Nanobody mutants against a Streptomycetaceae anti-sigma factor antagonist

The starting design is a nanobody that sets its CDR loops against a helical, largely hydrophobic face of an anti-sigma factor antagonist from Streptomycetaceae. All structures and binding effects here are computed, and none has been tested experimentally.

Target: MFSVEVRQEERGTVLVLRGELDFDSAVQLDEAGHRGPGAAASGPVVVDLAALTFCDSSGISALLRLYRDLSAQGRALRLAAVPPTVRRLFTLTGLDQIFTVHADVHEALAAAPAGPDTAPGAGAPAPQNRKESA

Starting design: QVQLQESGGGLVQPGGSLRLSCAASGFLDDDLILSWVRQAPGEGREWVSYILPVIGKTYYARSVKGRFTIARDNVKNTLYLLMDSLKSDDTAVYYCARNTIRVGRGIIISHWGQGTQVTVSS

A model of the two together, with the target as the first chain:
């Protein structure tokens, strides 16, 4: 069972994810990302991943769509409490250069706006992993 | 099974250019990673380039960075590899591929096409 709870906070919007984010559940995150922050709302959107039990490539794609859509609105996406297994997926895909990650929601809401100067270093290396598989 | 069809290979002189195309159904925004790989005669397959199609972020192997460009056309559902300043070392069969993540294994190729031959010779 997957769920997204939307919490409006003074300093931003929090999307609390629970369960498995995958091919079947990704649409629920997409829908929450459009409805939850509201068209008139401002401030960062924080995704709380503390209760996420599974995430695959479809789940990562959904987080990227949310990032893209918020960036188009000039809003930051911040991730909080990313499980170690999901952090490993970010490293493998080079997404640790894209996503701003915090230890918890409180820290994510308190953080200064992420600008070009606070983004991961320019010229981040290409993911080196596979030359190929046959 | 997803069908991938590469095209655009051929014989070209050093310094020349080619554009490879890969047509596929179901390529749209549901893939996390799309890539080009190549295999030279007597060698293993070598990663060339990949794109994260949702955000358009691209990555290149050191040997091709600055010379090759990966691009996607969502309307035509097509992946491209634009190759400039070709060298004899670029001679290989080029494959487009869909990638997935396997825990413990990293990024792996889930599907690839039949390949298209690129030959750089004077």
């Amino acid at each position: 069972m997957f769920s997204v709870e939307v919490r409006q906070e003074e300093r931003g919007t929090v999307l609390v994810l629970r369960g498995e984010l995958d091919f079947d559940s990704a649409v629920q995150l997409d829908e929450a990302g459009h409805r939850g922050p509201g068209a008139a709302a401002s401030g960062p959107v924080v995704v709380d991943l503390a209760a996420l039990t599974f995430c695959d490539s479809s789940g990562i794609s959904a987080l990227l769509r949310l990032y893209r859509d918020l960036s188009a609105q000039g809003r930051a996406l911040r991730l909080a409490a990313v499980p170690p297994t999901v952090r490993r997926l970010f490293t493998l895909t080079g997404l640790d250069q894209i996503f701003t990650v915090h230890a918890d929601v409180h820290e994510a809401l308190a953080a200064a706006p992420a600008g070009p100067d606070t983004a991961p270093g320019a010229g981040a290396p290409a993911p080196q992993n596979r030359k190929e598989s046959a | 099974q997803v069908q991938l069809q590469e095209s655009g290979g051929g014989l070209v002189q050093p310094g020349g250019s080619l554009r490879l195309s890969c047509a596929a159904s179901g390529f749209l925004d549901d893939d996390l990673i799309l890539s080009w790989v190549r295999q030279a005669p007597g060698e293993g397959r070598e990663w060339v380039s990949y794109i994260l199609p949702v955000i358009g972020k691209t990555y290149y192997a050191r040997s091709v960075k600055g010379r090759f460009t990966i691009a996607r056309d969502n309307v035509k559902n097509t992946l491209y590899l634009l190759m400039d300043s070709l060298k004899s070392d670029d001679t290989a069969v080029y494959y487009c591929a869909r990638n997935t993540i396997r825990v413990g294994r990293g990024i792996i190729i889930s599907h690839w096409g039949q390949g298209t031959q690129v030959t750089v010779s004077s």

Numbering is sequential along each chain, not by an antibody scheme. In CDR1, Leu32 rests on target Ser57 and Ile60. In CDR2, Leu52, Val54 and Ile55 together cover target Leu64, Arg65, Arg68, Leu95 and Ile98. In CDR3, Ile101 and Ile107 meet target Leu89, Leu92 and Thr93. Binder Trp47, Tyr50, Arg105 and Trp112 reach the target's C-terminal tail. Each mutant is made from, and compared with, the best design so far, called the template.

1. Val54Ile changes a CDR2 residue lying against target Leu64, Arg65 and Arg68. Carrying this swap, the binder is predicted to bind better than the template. Ile54 keeps those contacts and adds target Ser61, although binder Arg105 and Trp112 each lose a tail contact. The extra carbon probably fills space along the helix. This mutant becomes the template.

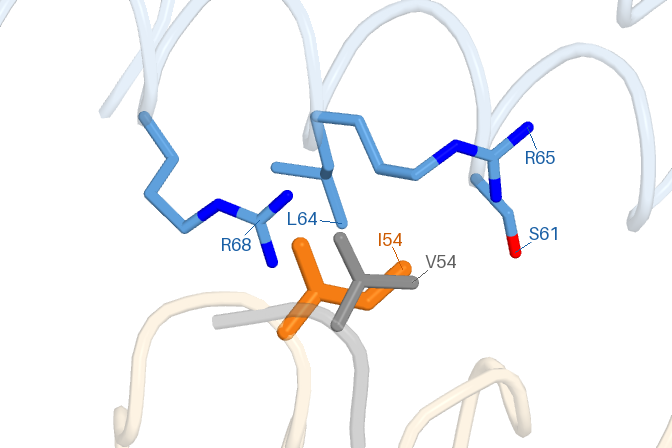
Val54Ile, with the old side chain gray, the new one orange, and target Ser61, Leu64, Arg65 and Arg68 blue. These views use one predicted model apiece and draw its polar contacts as dashes; some don't hold up in repeat predictions, and the text doesn't count them.

2. Ile55Phe/Ile108Asn replaces Ile55, seated on target Leu64, Tyr67 and Ile98, and Ile108, which grazes target Ser133. The mutant is expected to lose much of its affinity. It cannot be placed reliably on the target. A phenyl ring may be too bulky at position 55, but neither swap is tested alone. The template stays.

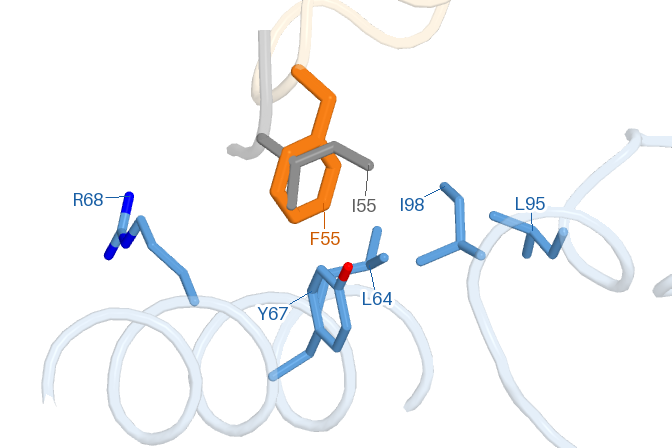
Ile55Phe beside target Leu64, Tyr67, Arg68, Leu95 and Ile98.

3. Ile33Leu/Thr100Ser/Ile101Val/Ile109Val alters CDR1 and CDR3. Ile33 brushes target Thr93, Thr100 hydrogen-bonds to target Ser57, Ile101 contacts target Leu89 and Thr93, and Ile109 meets target Glu132. After these swaps, the modeled binder likely binds tighter. The pose shifts: Val101 keeps target Leu89 and settles against target Ser57 with a backbone hydrogen bond, while binder Tyr50 gains target Thr93. Leu33 and Ser100 make only light contact, and Val109 nothing steady. Smaller side chains may let CDR3 sit closer, though no single swap can be credited. All four carry forward.

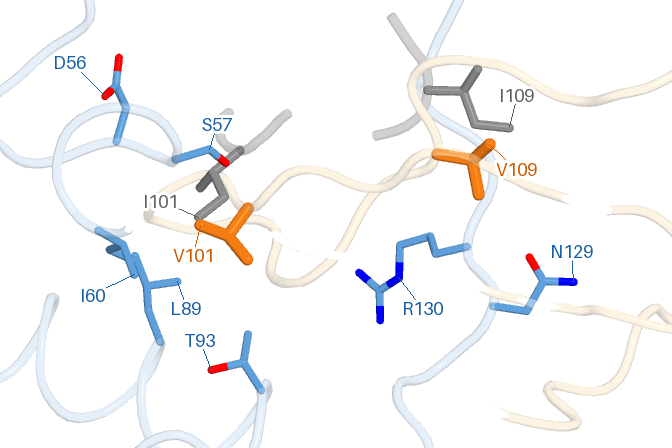
Ile101Val and Ile109Val with target Ser57, Leu89, Thr93 and Asn129.

4. Tyr50Val removes a CDR2 ring that lies on target Thr93 and hydrogen-bonds to its backbone. Predicted binding verdict: greatly worsened. Val50 meets target Pro125 instead, the pose moves, and binder Asp30 and Lys57 lose contacts. Valine has neither tyrosine's reach nor its hydroxyl, which probably help orient the binder. The template is unchanged.

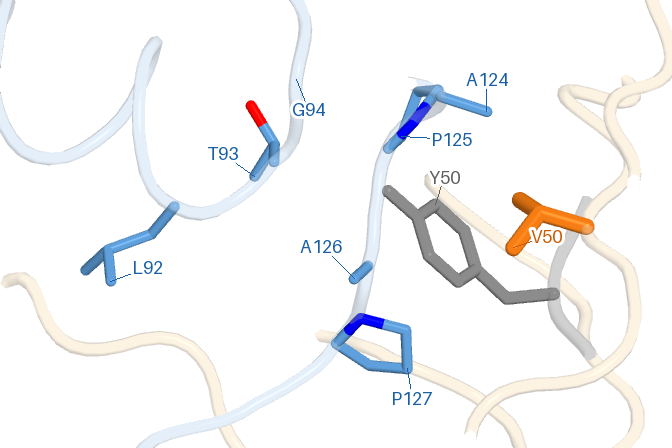
Tyr50Val near target Thr93, Gly94, Pro125 and Pro127.

5. Asp30Tyr replaces a CDR1 residue that forms a salt bridge with target Arg65 and a backbone hydrogen bond to target Ser61. Computed affinity annotation: a steep decline from the template. No dependable pose emerges. Lost charge pairing, added bulk, or both could be responsible. Asp30 is retained.

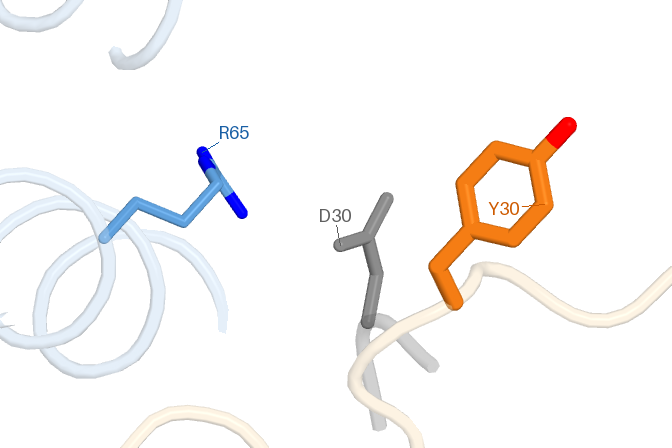
Asp30Tyr laid onto the earlier design's pose, with target Arg65.

6. Ile107Leu alters a CDR3 residue resting on target Leu92 and Thr93. Seemingly, the mutant's modeled affinity is higher than the template's. Leu107 keeps only target Leu92, but the pose shifts, and binder Leu33, Trp47 and Arg102 gain target Thr93, Ala126 and Asp56, respectively. This broader packing may outweigh the accompanying loss of binder Asp30's salt bridge. The mutant becomes the template.

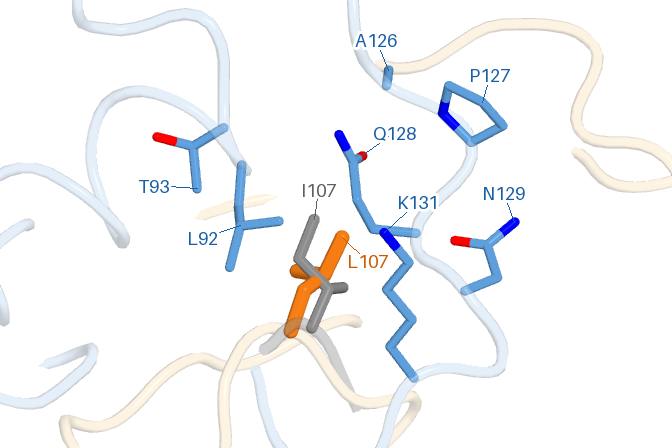
Ile107Leu with target Leu92, Thr93, Ala126 and Pro127.

7. Leu28Thr/Ile55Val/Asn99Ser/Ser100Thr spans all three loops. Ile55 sits on target Leu64, Tyr67 and Ile98, Ser100 skims target Ser57, and Leu28 and Asn99 have no stable partner. Carrying these swaps, the binder is predicted to bind far worse than the template. Val55 holds only target Leu64, Thr28 and Ser99 stay unengaged, and binder Leu33, Trp47 and Tyr59 lose contacts. Thr100 hydrogen-bonds to target Ser57 and the Asp30 salt bridge returns, but these apparently cannot offset the lost packing. None is kept.

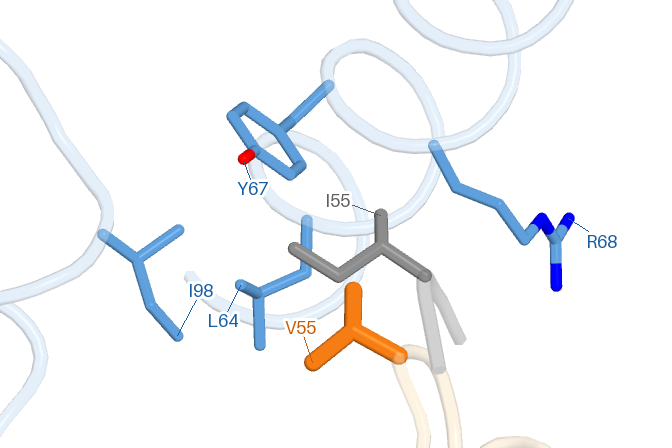
Ile55Val facing target Leu64, Tyr67, Arg68 and Ile98.

8. Leu33Gln/Ile54Val/Ile108Leu/Val109Ile changes Leu33, on target Thr93, and Ile54, on target Ser61, Leu64, Arg65 and Arg68. Ile108 only brushes the target's tail, and Val109 has no steady contact. After these swaps, the modeled binder likely binds much more loosely. Without a reliable pose, contacts cannot explain the result. Undoing the first mutant's gain and making position 33 polar are both plausible costs. The template stands.

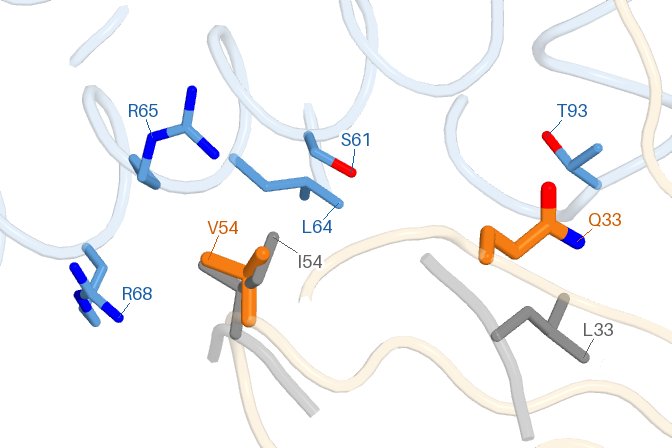
Ile54Val and Leu33Gln with target Ser61, Leu64, Arg65, Arg68 and Thr93.

9. Arg102Tyr replaces a CDR3 side chain lying along target Phe54 and Asp56. Predicted binding verdict: worsened. Tyr102 finds no lasting partner, the pose shifts, and binder Val103 loses its backbone hydrogen bond with target Cys55. A flexible, positive arginine probably suits this aromatic and acidic loop better than a rigid ring does. Arg102 stays.

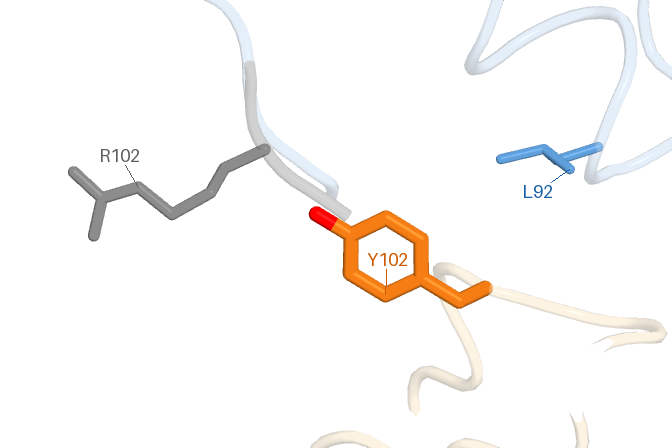
Arg102Tyr with target Leu92, the old binder laid onto the new pose.

10. Leu52Ile/Ile108Tyr changes Leu52, against target Leu95, and Ile108, which grazes target Asn129 and Glu132. Computed affinity annotation: an improvement over the template. Ile52 still meets target Leu95, Tyr108 lightly touches target Ser133 and Ala134, and binder Asp30 regains its salt bridge with target Arg65. The local contacts explain little, so a subtle change in seating may be responsible. Both swaps enter the template.

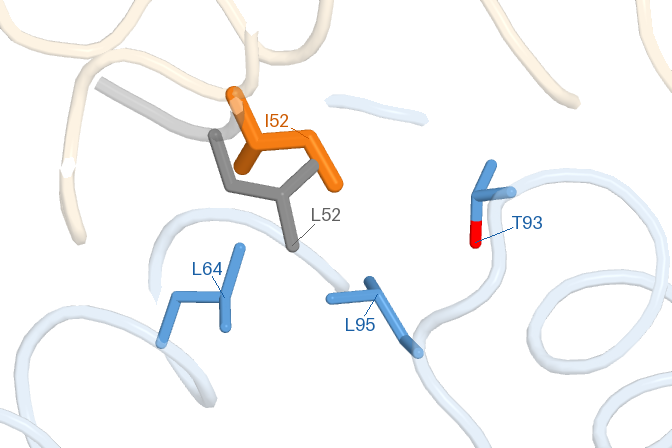
Leu52Ile among target Leu64, Thr93 and Leu95.

11. Ile55Phe/Asn99Gln/Val101Trp/Arg105Ser replaces Ile55, on target Leu64, Tyr67 and Ile98, and Val101, which contacts target Leu89 and bonds through its backbone to target Ser57. Asn99 skims target Ser133, and Arg105 is unengaged. The mutant is expected to lose affinity heavily. Its placement is too uncertain to read. Large rings may overcrowd two snug sites, consistent with the earlier mutant containing Phe55, but the effects cannot be separated. The template stays.

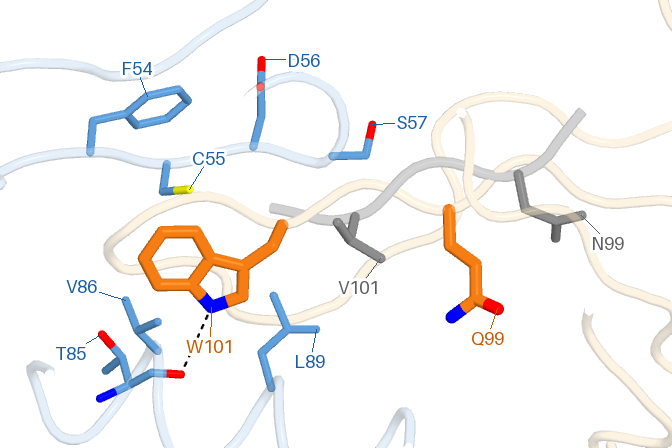
Val101Trp and Asn99Gln with target Phe54, Cys55, Ser57, Val86 and Leu89.

12. Val103Ala/Tyr108Leu alters CDR3. Val103 nestles against target Phe54, Cys55 and Thr85, pairing backbones with Cys55, while Tyr108 brushes the target's last residues. After these swaps, the modeled binder likely binds far more loosely. Ala103 keeps the backbone bond but packs only against target Phe54, and Leu108 has no steady partner. Binder Asp30 loses its salt bridge and Leu33 its packing. The backbone bond probably needs side-chain support, though Leu108 may also contribute. Neither swap is kept.

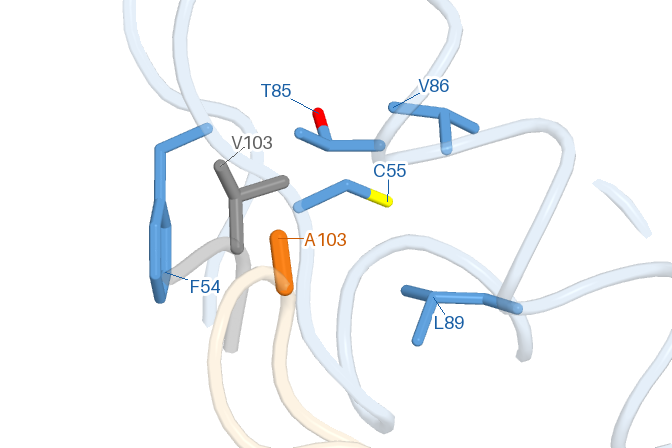
Val103Ala beside target Phe54, Cys55, Thr85, Val86 and Leu89.

13. Lys57Tyr changes a CDR2 residue in marginal contact with target Ile98. Carrying this swap, the binder is predicted to bind worse than the template. Tyr57 reaches target Gly121, but binder Leu33 and Tyr50 lose their hold on target Thr93. A tail contact seems a poor trade for that anchorage. Lys57 remains.

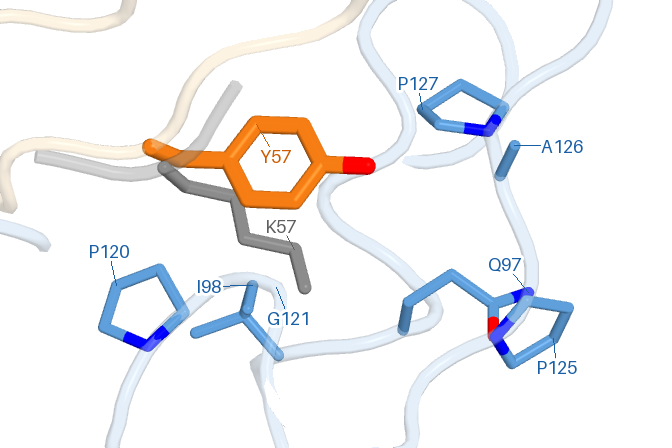
Lys57Tyr near target Gln97, Ile98, Pro120 and Gly121.

14. Asp31His/Tyr50Asn/Ser100Asn/Gly106Tyr replaces Tyr50, which lies on target Thr93 and Pro127 and bonds to the Thr93 backbone. Asp31 grazes target Ser61, Ser100 target Ser57, and Gly106 target Leu89 and Leu92. The mutant is expected to lose a great deal of affinity. Asn50 merely skims target Pro127, His31 and Tyr106 add little, and binder Asp30 and Leu33 lose their contacts, although Asn100 hydrogen-bonds to target Ser57. Given Tyr50Val, the missing tyrosine is a likely contributor. The template is unchanged.

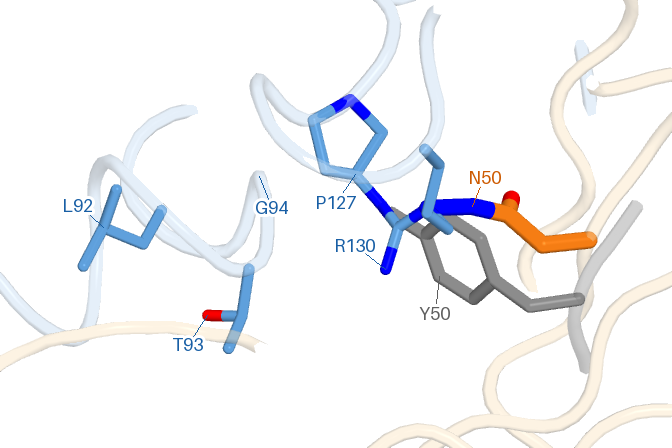
Tyr50Asn with target Leu92, Thr93, Gly94 and Pro127.

15. Leu32Asp/Ile54Pro changes Leu32, on target Ser57 and Ile60, and Ile54, on target Ser61, Leu64, Arg65 and Arg68. After these swaps, the modeled binder likely binds much more loosely. Asp32 has no stable contact, and Pro54 retains only target Leu64. Binder Asp31 takes over the salt bridge to target Arg65 from Asp30. A charge probably suits the nonpolar site poorly, and proline covers less of the helix. Both swaps are dropped.

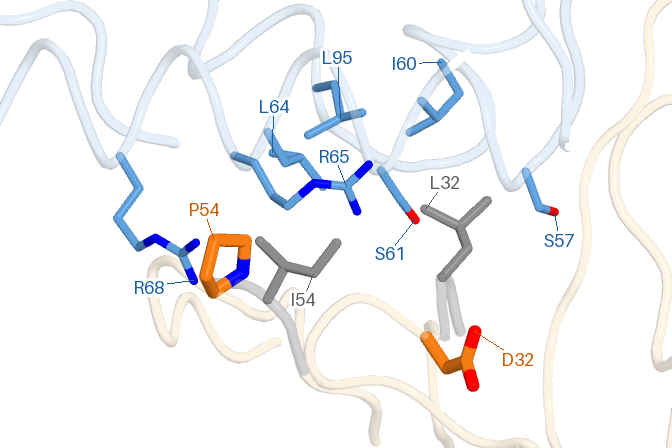
Ile54Pro and Leu32Asp with target Ser57, Ile60, Ser61, Leu64, Arg65 and Arg68.

The best design overall is mutant 10, predicted to bind far better than the start and modeled with a confident interface. It carries Ile33Leu/Leu52Ile/Val54Ile/Thr100Ser/Ile101Val/Ile107Leu/Ile108Tyr/Ile109Val.

Final design: QVQLQESGGGLVQPGGSLRLSCAASGFLDDDLLLSWVRQAPGEGREWVSYIIPIIGKTYYARSVKGRFTIARDNVKNTLYLLMDSLKSDDTAVYYCARNSVRVGRGLYVSHWGQGTQVTVSS

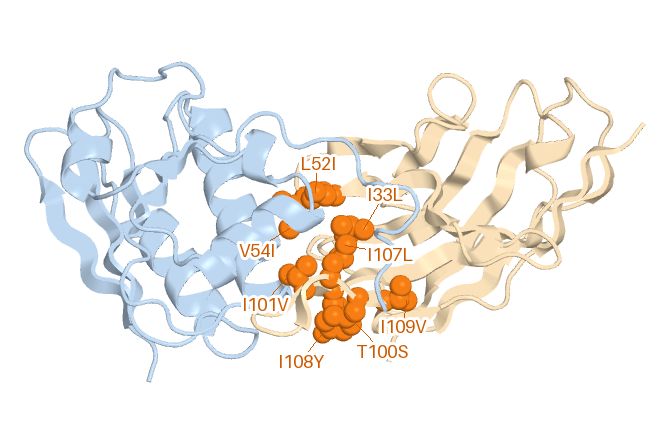
The final complex, with the target pale blue, the binder pale orange, and side chains that differ from the start as orange spheres.

Against this target, the predictions favor medium-sized aliphatic side chains on the helices: binder Leu32 on target Ile60, Ile52 on target Leu95, Ile54 and Ile55 around target Leu64, and Leu107 on target Leu92. At target Thr93 they favor binder Tyr50, offering both ring and hydroxyl, alongside Leu33. Along target Phe54 to Ser57, they favor binder Val101 and Val103, which combine compact packing with backbone hydrogen bonds, and a flexible Arg102 between them. Binder Asp30 suits target Arg65, although its salt bridge does not by itself track the outcome.

The predictions disfavor replacing binder Tyr50 or putting tyrosine at binder positions 30, 57 or 102. With less certainty, because these swaps come in groups, they also disfavor large rings at 55 and 101, smaller side chains at 55 and 103, polar residues at 32 and 33, and proline at 54. Contacts with the target's tail come and go, and appear to matter less than a close fit to its helices and adjoining loops.